The target was a protein-tyrosine-phosphatase from the PVC group.

Target sequence: MVPLILFVCSGNTCRSPMAEALFRLALRPGAPWRAASAGLAAHAGGRACAEAVQAVAEAGGDLKGHSSQPVTEALLREAYAVIAMTPAQADQLIQRFPSVRDRLFLLRAFDPSSPLHAAVDDPFCGSIADYRRCRDLICEALPGLLTYLDRNAGETARSP

Starting minibinder sequence: EEEEEEEEEEEEIEKEFEDKTLDELQELAQELRAAVSSGDASPRAERRWFVAIRRLNRLLILAARAARQ

Folding the sequences together gives this model.
Amino acid sequence: MVPLILFVCSGNTCRSPMAEALFRLALRPGAPWRAASAGLAAHAGGRACAEAVQAVAEAGGDLKGHSSQPVTEALLREAYAVIAMTPAQADQLIQRFPSVRDRLFLLRAFDPSSPLHAAVDDPFCGSIADYRRCRDLICEALPGLLTYLDRNAGETARSP
Amino acid sequence: EEEEEEEEEEEEIEKEFEDKTLDELQELAQELRAAVSSGDASPRAERRWFVAIRRLNRLLILAARAARQ
């Protein structure tokens, strides 16, 4: 089974879908990862925000087929790693699902260029420029995340 | 044996890092990531980076929780 990387935000229509699509775009051919996203306060079946779709498309990704989903215990158990967009969301995940603690990461922790900015700010109700900033913050963290996953899990993936 | 040695090394590194502040860990993680990304890093440097990232992540979450109270 290809290990799952689960991106989590609140509504699963803006930040975590963008992270999911951009992560997929950044994968090298043959990479042993698959991606999904979910929301702590999401309803099933919602579309990604139009501005999120546009910002991702500009980077070469595709969000048009996204359908929102709530975070569930089953998704969290399936996930090899759970990536939160903000420290508050990470804290909520731990409160509701304590078993996730050791597999939960903040996306921005993988880009330490701004130690005081540990969150991808919510672009909701913002302009396309706000969504582009969100995209760029995600993209800046992805190389560190991928390096971490490839080097750390490469040891683990060879075990089974 | 190899897996057991890696666990022992990580515990040693975790003890080394337990007293570091958030700022110290951030700076260390930047240095270690640069080395790992270059492809010249030793296996120990990679393990130090893994531990630094995990600890940094935990401290950032704890700081956010404290700020909410």
């Amino acid at each position: 089974m290809v290990p799952l990387i689960l991106f989590v935000c609140s509504g699963n229509t803006c930040r975590s879908p963008m992270a999911e699509a951009l992560f997929r775009l950044a994968l090298r051919p043959g990479a042993p990862w698959r991606a999904a996203s979910a929301g702590l306060a999401a309803h099933a079946g919602g579309r990604a925000c139009a501005e999120a779709v546009q910002a991702v498309a500009e980077a070469g990704g595709d969000l048009k087929g996204h359908s929102s989903q709530p975070v569930t215990e089953a998704l969290l158990r399936e996930a090899y790693a759970v990536i939160a967009m903000t420290p508050a969301q990470a804290d909520q995940l731990i409160q509701r699902f304590p078993s996730v603690r050791d597999r939960l990461f903040l996306l921005r922790a993988f880009d330490p260029s701004s130690p005081l900015h540990a969150a991808v700010d919510d672009p909701f109700c913002g302009s396309i420029a706000d969504y582009r900033r969100c995209r760029d913050l995600i993209c800046e963290a992805l190389p560190g995340l991928l390096t971490y996953l490839d080097r750390n899990a490469g040891e683990t993936a060879r075990s089974p | 044996e190899e897996e057991e040695e890696e666990e022992e090394e990580e515990e040693e590194i975790e003890k080394e890092f337990e007293d570091k502040t958030l700022d110290e860990l951030q700076e260390l993680a930047q240095e270690l990531r640069a080395a790992v990304s270059s492809g010249d890093a030793s296996p120990r440097a990679e393990r130090r980076w893994f531990v630094a990232i995990r600890r940094l992540n935990r401290l950032l979450i704890l700081a956010a929780r404290a700020a909410r109270q």

All structures and effects on binding were computed rather than measured, and are best read as plausible estimates.

## Variant 1

The starting binder, the first template (the best design so far), received Q30V, I61F and R65Y. Q30, in helix 2, had touched target P112. In helix 3, I61 had rested against target A90, D91, I94 and L106, and R65 had formed a salt bridge with D91. The variant ranked worse and could not be placed reliably on the target. Crowding by the aromatic rings was one possible cause.

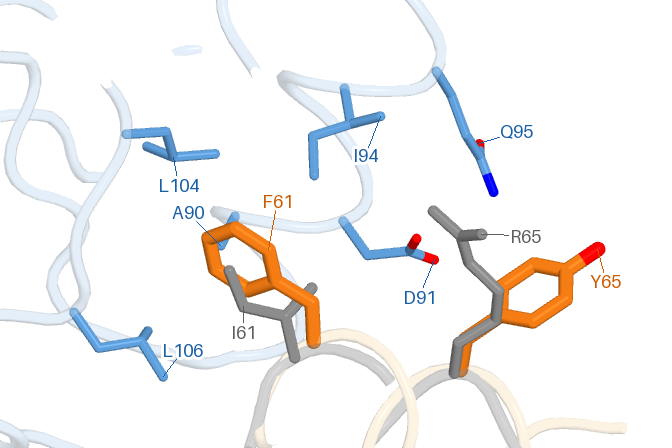
I61F and R65Y overlaid on the template's pose near target D91, I94 and L106, with old side chains gray, new ones orange and target residues blue. Dashes in these pictures mark polar contacts in a single prediction; the description keeps to bonds found in a majority of the models.

## Variant 2

L56A, I61L and R65Y altered helix 3, where L56 had grazed target A109, and I61 and R65 had met around target D91. This combination also ranked worse, with no dependable binding mode. Leucine preserves hydrophobicity but branches differently from isoleucine, so shape may have mattered, although both variants so far also shared R65Y.

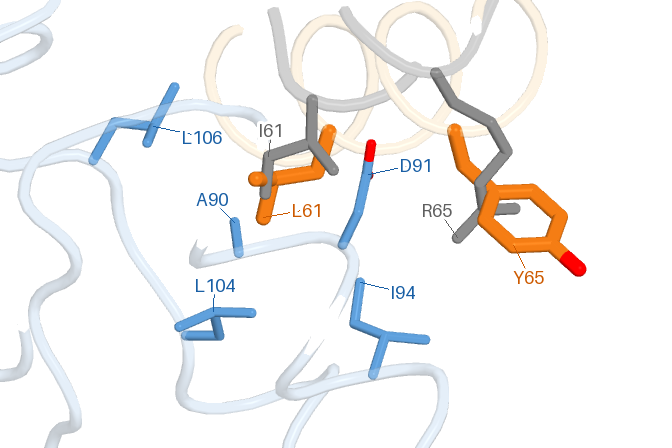
I61L and R65Y beside target A90, D91, I94 and L106.

## Variant 3

R33F replaced a helix 2 arginine that had hydrogen-bonded to the backbone of target F110. The variant ranked far better and became the template. The phenylalanine lay against target P112, P143, G144 and T147. This largely nonpolar surface probably suited a flat ring better than a flexible, charged side chain, outweighing the lost hydrogen bond.

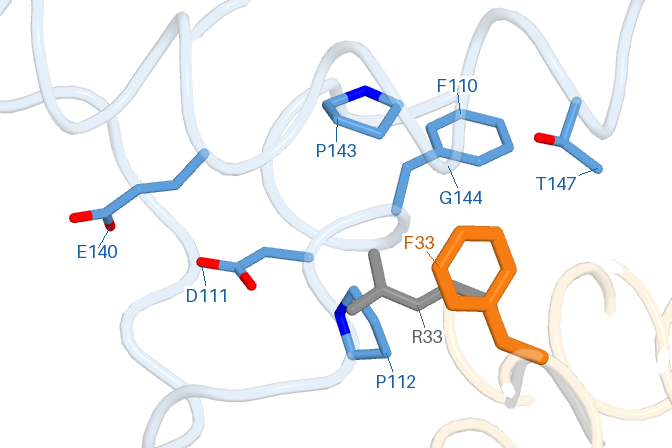
R33F among target F110, P112, P143, G144 and T147.

## Variant 4

L22A, E46A and R65M were made together. L22 had touched target L116, while E46 and R65 had formed salt bridges with target R151 and D91, respectively. The ranking hardly moved, and the template was kept. A22 only brushed target L116, A46 made no lasting contact, and M65 leaned on target I94 and R101. Either the salt bridges contributed little, or new packing offset their loss.

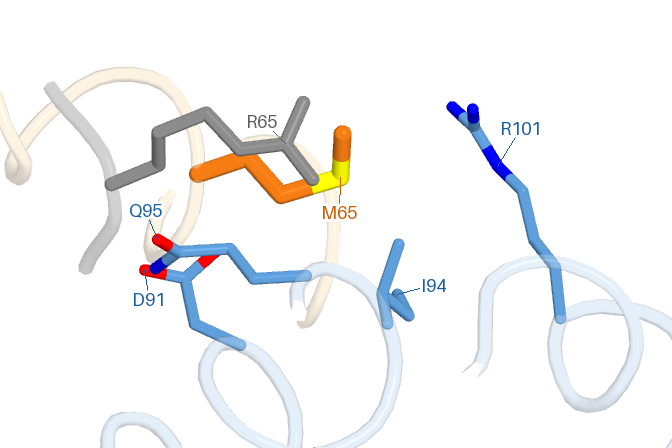
R65M near target D91, I94 and R101.

## Variant 5

E1N, E6I and E18K replaced glutamates at the binder's N-terminus and in helix 1, none of which had consistently touched the target in the template. The result ranked better, and all three substitutions were carried forward. Only I6 reached the target, grazing E155. Contacts did not explain the gain, though reducing the binder's considerable negative charge may have helped.

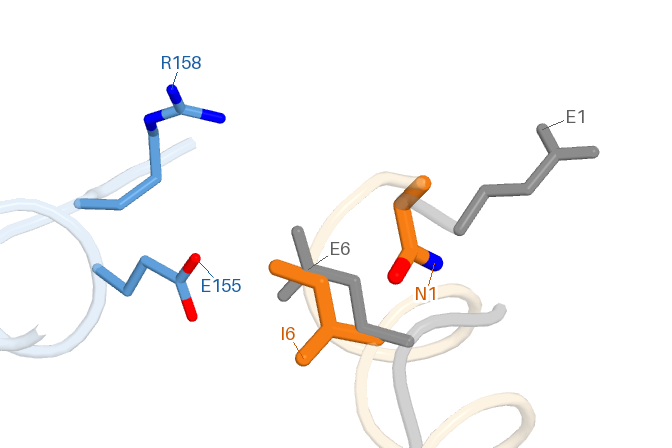
E6I and E1N with target E155 and R158.

## Variant 6

R54A shortened a helix 3 arginine that had hydrogen-bonded to target Y148. It ranked far worse. Alanine made no persistent contact with the target, suggesting that the hydrogen bond, or the long side chain's cover over the tyrosine, was important.

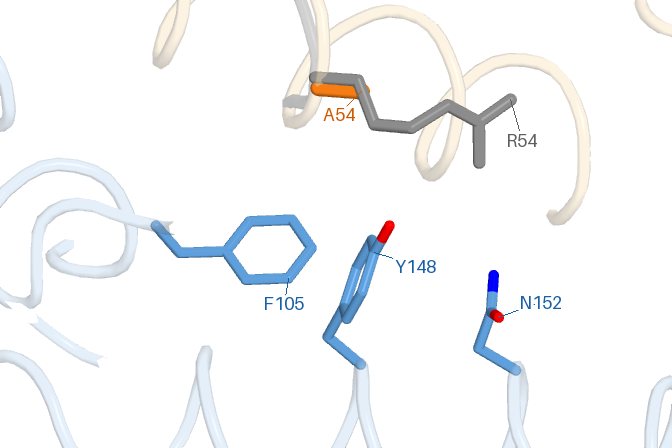
R54A near target F105, Y148 and N152.

## Variant 7

The next substitutions were Q30R, L56V and A66L. Q30 had rested on target P112, L56 had skimmed target A109, P115 and L116, and A66 had lacked a stable partner. Ranking better, this variant became the template. R30 extended across target P112 and S113, V56 stayed in light contact with target A109 and L116, and L66 remained unengaged. Arginine's longer reach may have contributed, but its effect was not isolated.

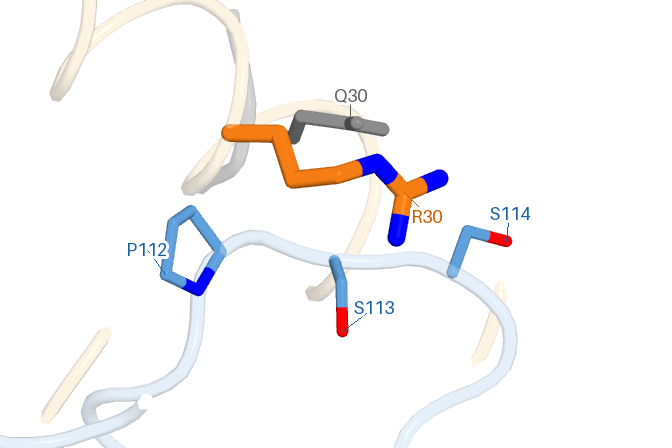
Q30R alongside target P112, S113 and S114.

## Variant 8

E46I, N57R and L60F all fell in helix 3. E46 had paired with target R151, and L60 had contacted target L106 and A118. N57 had hydrogen-bonded to the backbone of target L104 and L106 while touching F105. The variant ranked far worse, and its placement was uncertain. Asparagine's short amide can both donate and accept hydrogen bonds along a strand, an arrangement arginine probably could not reproduce, though the other substitutions may also have hurt.

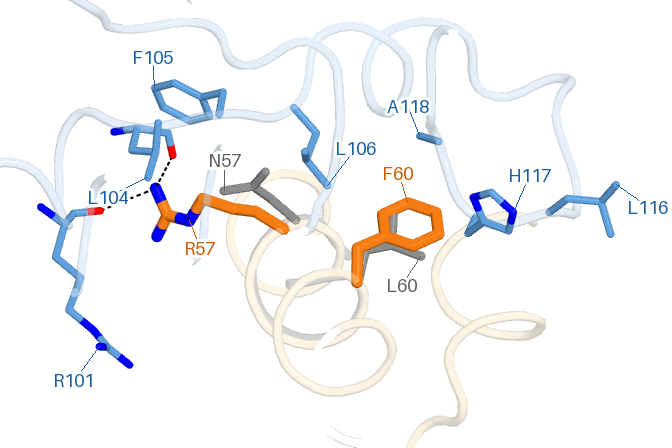
N57R and L60F near target L104, F105, L106 and A118.

## Variant 9

G39I changed a binder loop residue with no regular target contact, and was combined with I53L and I61V. I53 had sat against target F110 and Y148, and I61 against target A90, D91 and L106. The design ranked far worse and yielded no trustworthy complex. The isoleucine sites may have required an exact shape, or the loop may have needed glycine's flexibility.

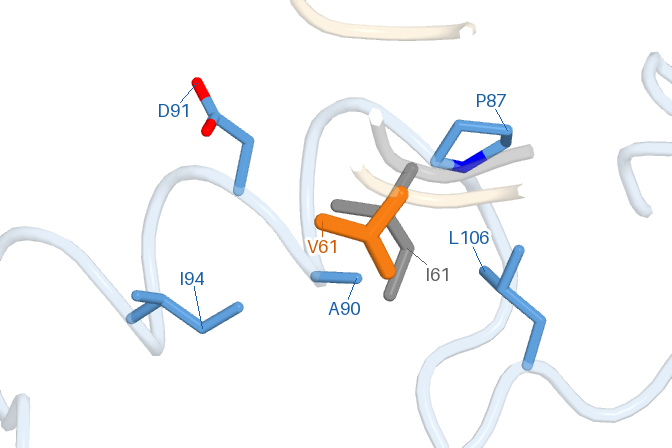
I61V beside target A90, D91 and L106.

## Variant 10

I61N alone replaced the isoleucine lying against target A90, D91 and L106. It ranked far worse, leaving the binder without a well-defined position. A polar amide is costly to bury without hydrogen-bonding partners, and it presumably could not supply isoleucine's close hydrophobic fit.

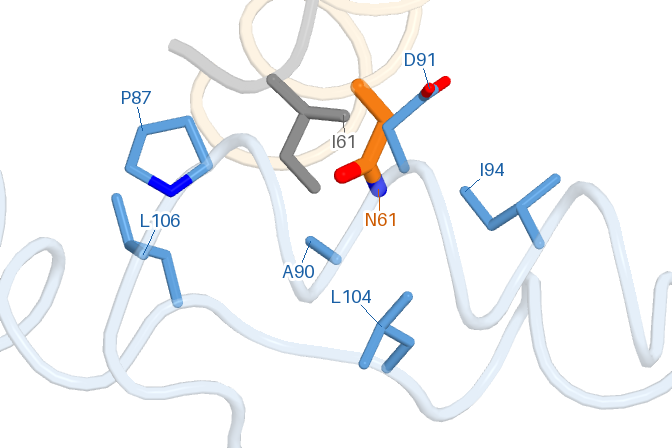
I61N near target A90, D91, I94 and L106.

## Variant 11

I53W, I61M and R65Y changed the helix 3 residues that had contacted target F110 and Y148, the patch around target L106, and target D91, respectively. Here too the variant ranked far worse, and no reliable interface emerged. Tryptophan may have been too large and methionine too flexible, but the three effects could not be separated.

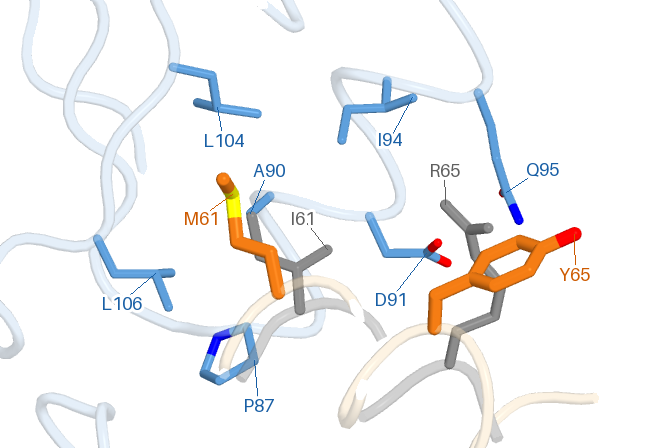
I61M and R65Y with target A90, D91, I94 and L106.

## Variant 12

V36I, F50Y and L60K were introduced together. The backbone of V36 had hydrogen-bonded to target R151, F50 had lain against target Y148, R151 and N152, and L60 had touched target L106 and A118. The combination ranked far worse. Y50 and K60 kept the same neighbours, whereas I36 lost the hydrogen bond and only grazed target T147. That loss, the added hydroxyl or a charge beside nonpolar residues could each have been responsible.

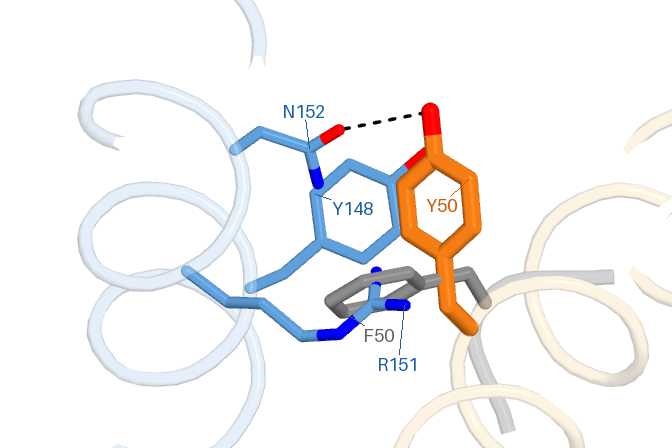
F50Y against target Y148, R151 and N152.

## Variant 13

This variant carried V36W, L60I and R68I. V36 had bonded through its backbone to target R151, L60 had met target L106 and A118, and R68 had formed a salt bridge with target D91. It ranked far worse, with no convincing arrangement of the two chains. Tryptophan's bulk or the β-branched isoleucines in helix 3 might have disturbed the fit.

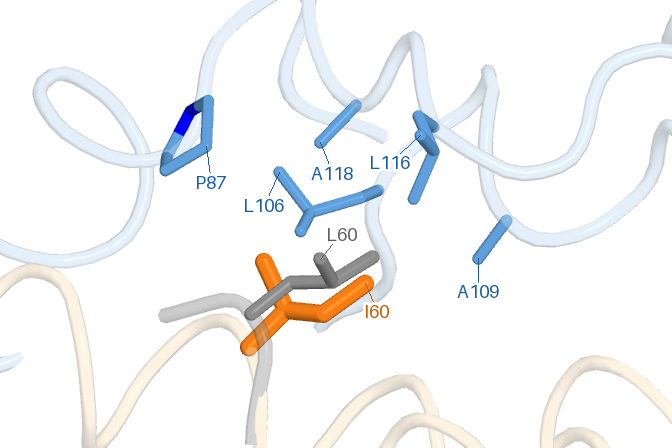
L60I near target L106, A109, L116 and A118.

## Variant 14

R30N, N57F and I61F replaced residues that had engaged, respectively, target P112 and S113, the target strand from L104 to L106, and the patch around target A90. The design ranked far worse and found no settled orientation. Losing the hydrogen bonds to the strand was a plausible cause, though not separable from the other changes.

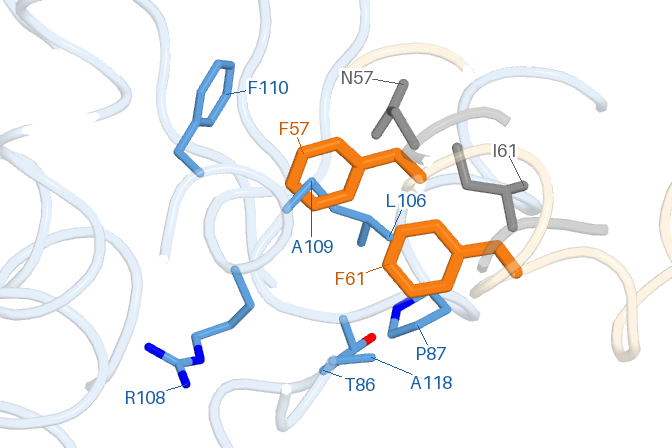
I61F and N57F overlaid on the template's pose near target P87, L106, A109 and F110.

## Variant 15

F33M exchanged the ring that had covered target P112, P143, G144 and T147 for a flexible hydrophobic chain. Methionine ranked far worse. It touched target F110 and P112 but no longer reached P143, G144 or T147. Hydrophobicity alone thus appeared insufficient, and the broad ring was probably needed to span the target's loop and helix.

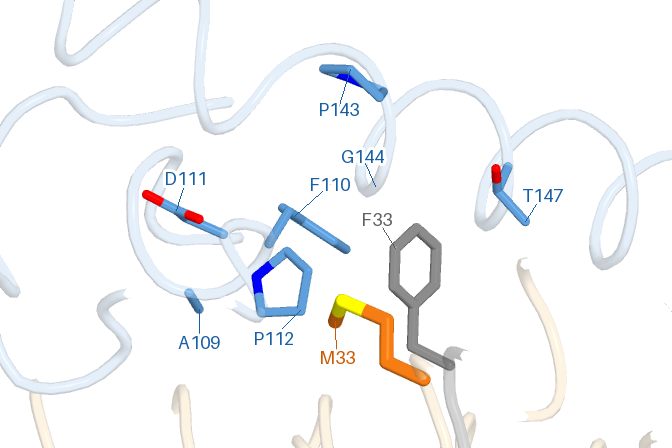
F33M among target F110, P112, P143, G144 and T147.

## Variant 16

R68A removed an arginine near the binder's C-terminus that had paired with target D91. The variant ranked about level with the template and was not adopted. Alanine made no sustained contact, so this salt bridge seemed dispensable, perhaps because binder R65 could pair with the same aspartate.

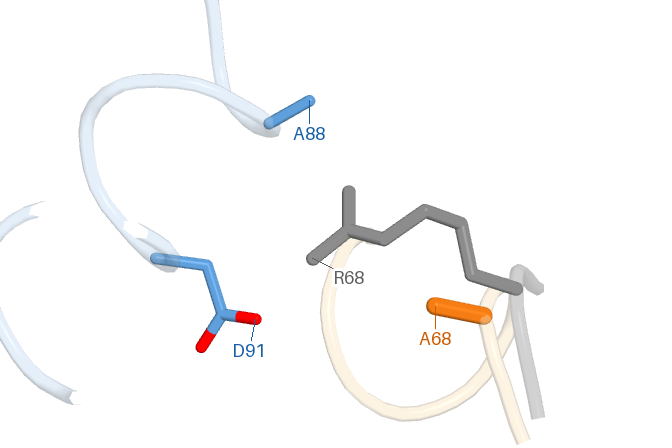
R68A near target A88 and D91.

## Variant 17

I53V, N57W and R68I were combined in helix 3. The original residues had engaged target F110 and Y148, the target strand around F105, and target D91, respectively. This variant ranked far worse, and its binding geometry was unresolved. Since position 68 had tolerated alanine, suspicion fell more on the smaller valine or the bulky tryptophan.

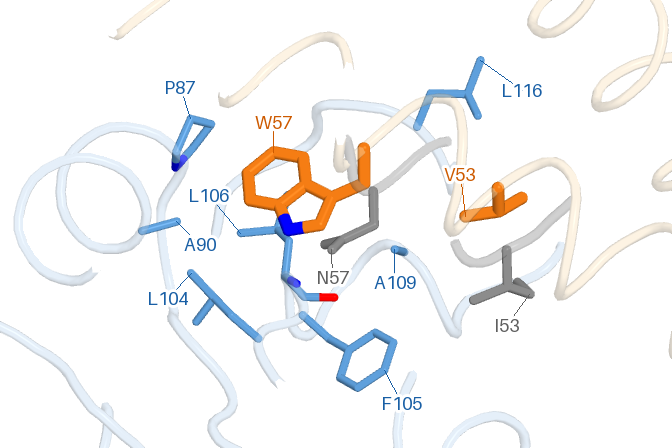
N57W and I53V with target L104, F105, L106 and A109.

## Variant 18

N57F alone replaced the amide that had hydrogen-bonded to the backbone of target L104 and L106. The variant ranked far worse and could not be positioned with confidence. Phenylalanine is larger and its ring cannot form those bonds, which probably deprived the binder of an anchor.

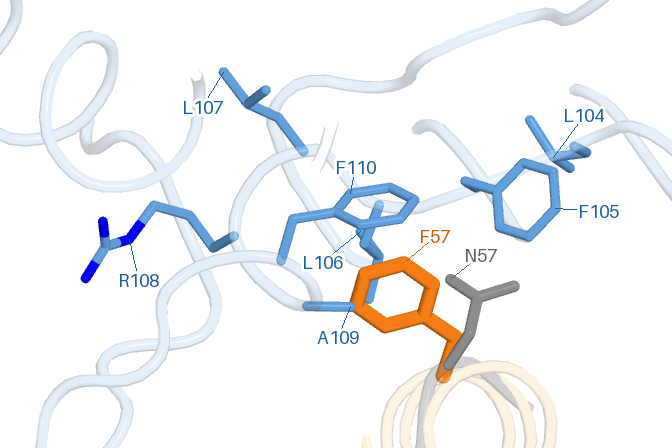
N57F overlaid on the template's pose near target L104, F105 and L106.

## The resulting design

The best design was variant 7, which ranked far better than the start and had a confidently predicted interface. It carried E1N, E6I, E18K, Q30R, R33F, L56V and A66L.

Final sequence: NEEEEIEEEEEEIEKEFKDKTLDELQELARELFAAVSSGDASPRAERRWFVAIRRVNRLLILAARLARQ

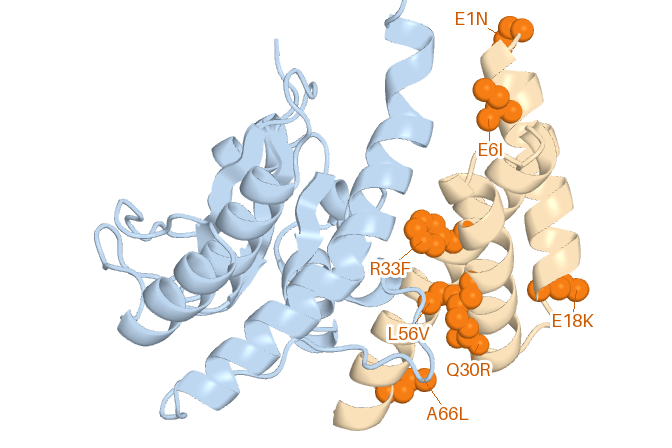
The final complex, with the target pale blue, the binder pale orange and side chains differing from the start as orange spheres.

The predictions favored an aromatic ring at binder position 33, spanning target P112, P143, G144 and T147. In helix 3, they favored arginine at 54 bonding to target Y148, asparagine at 57 pairing with the target strand, and isoleucine at 61 against target A90, D91 and L106. Single substitutions supported each of these preferences, whereas the case for keeping binder V36, F50, I53 and L60 rested on combined changes.

A less acidic N-terminal region also appeared helpful, while the salt bridges from binder E46, R65 and R68 seemed replaceable. The predictions argued against bulky residues at 57, a polar residue at 61, truncation at 54 and flexible chains at 33. Every variant that altered binder position 53, 57, 60 or 61 ranked worse, suggesting that this face needed its particular shapes more than added hydrophobic bulk.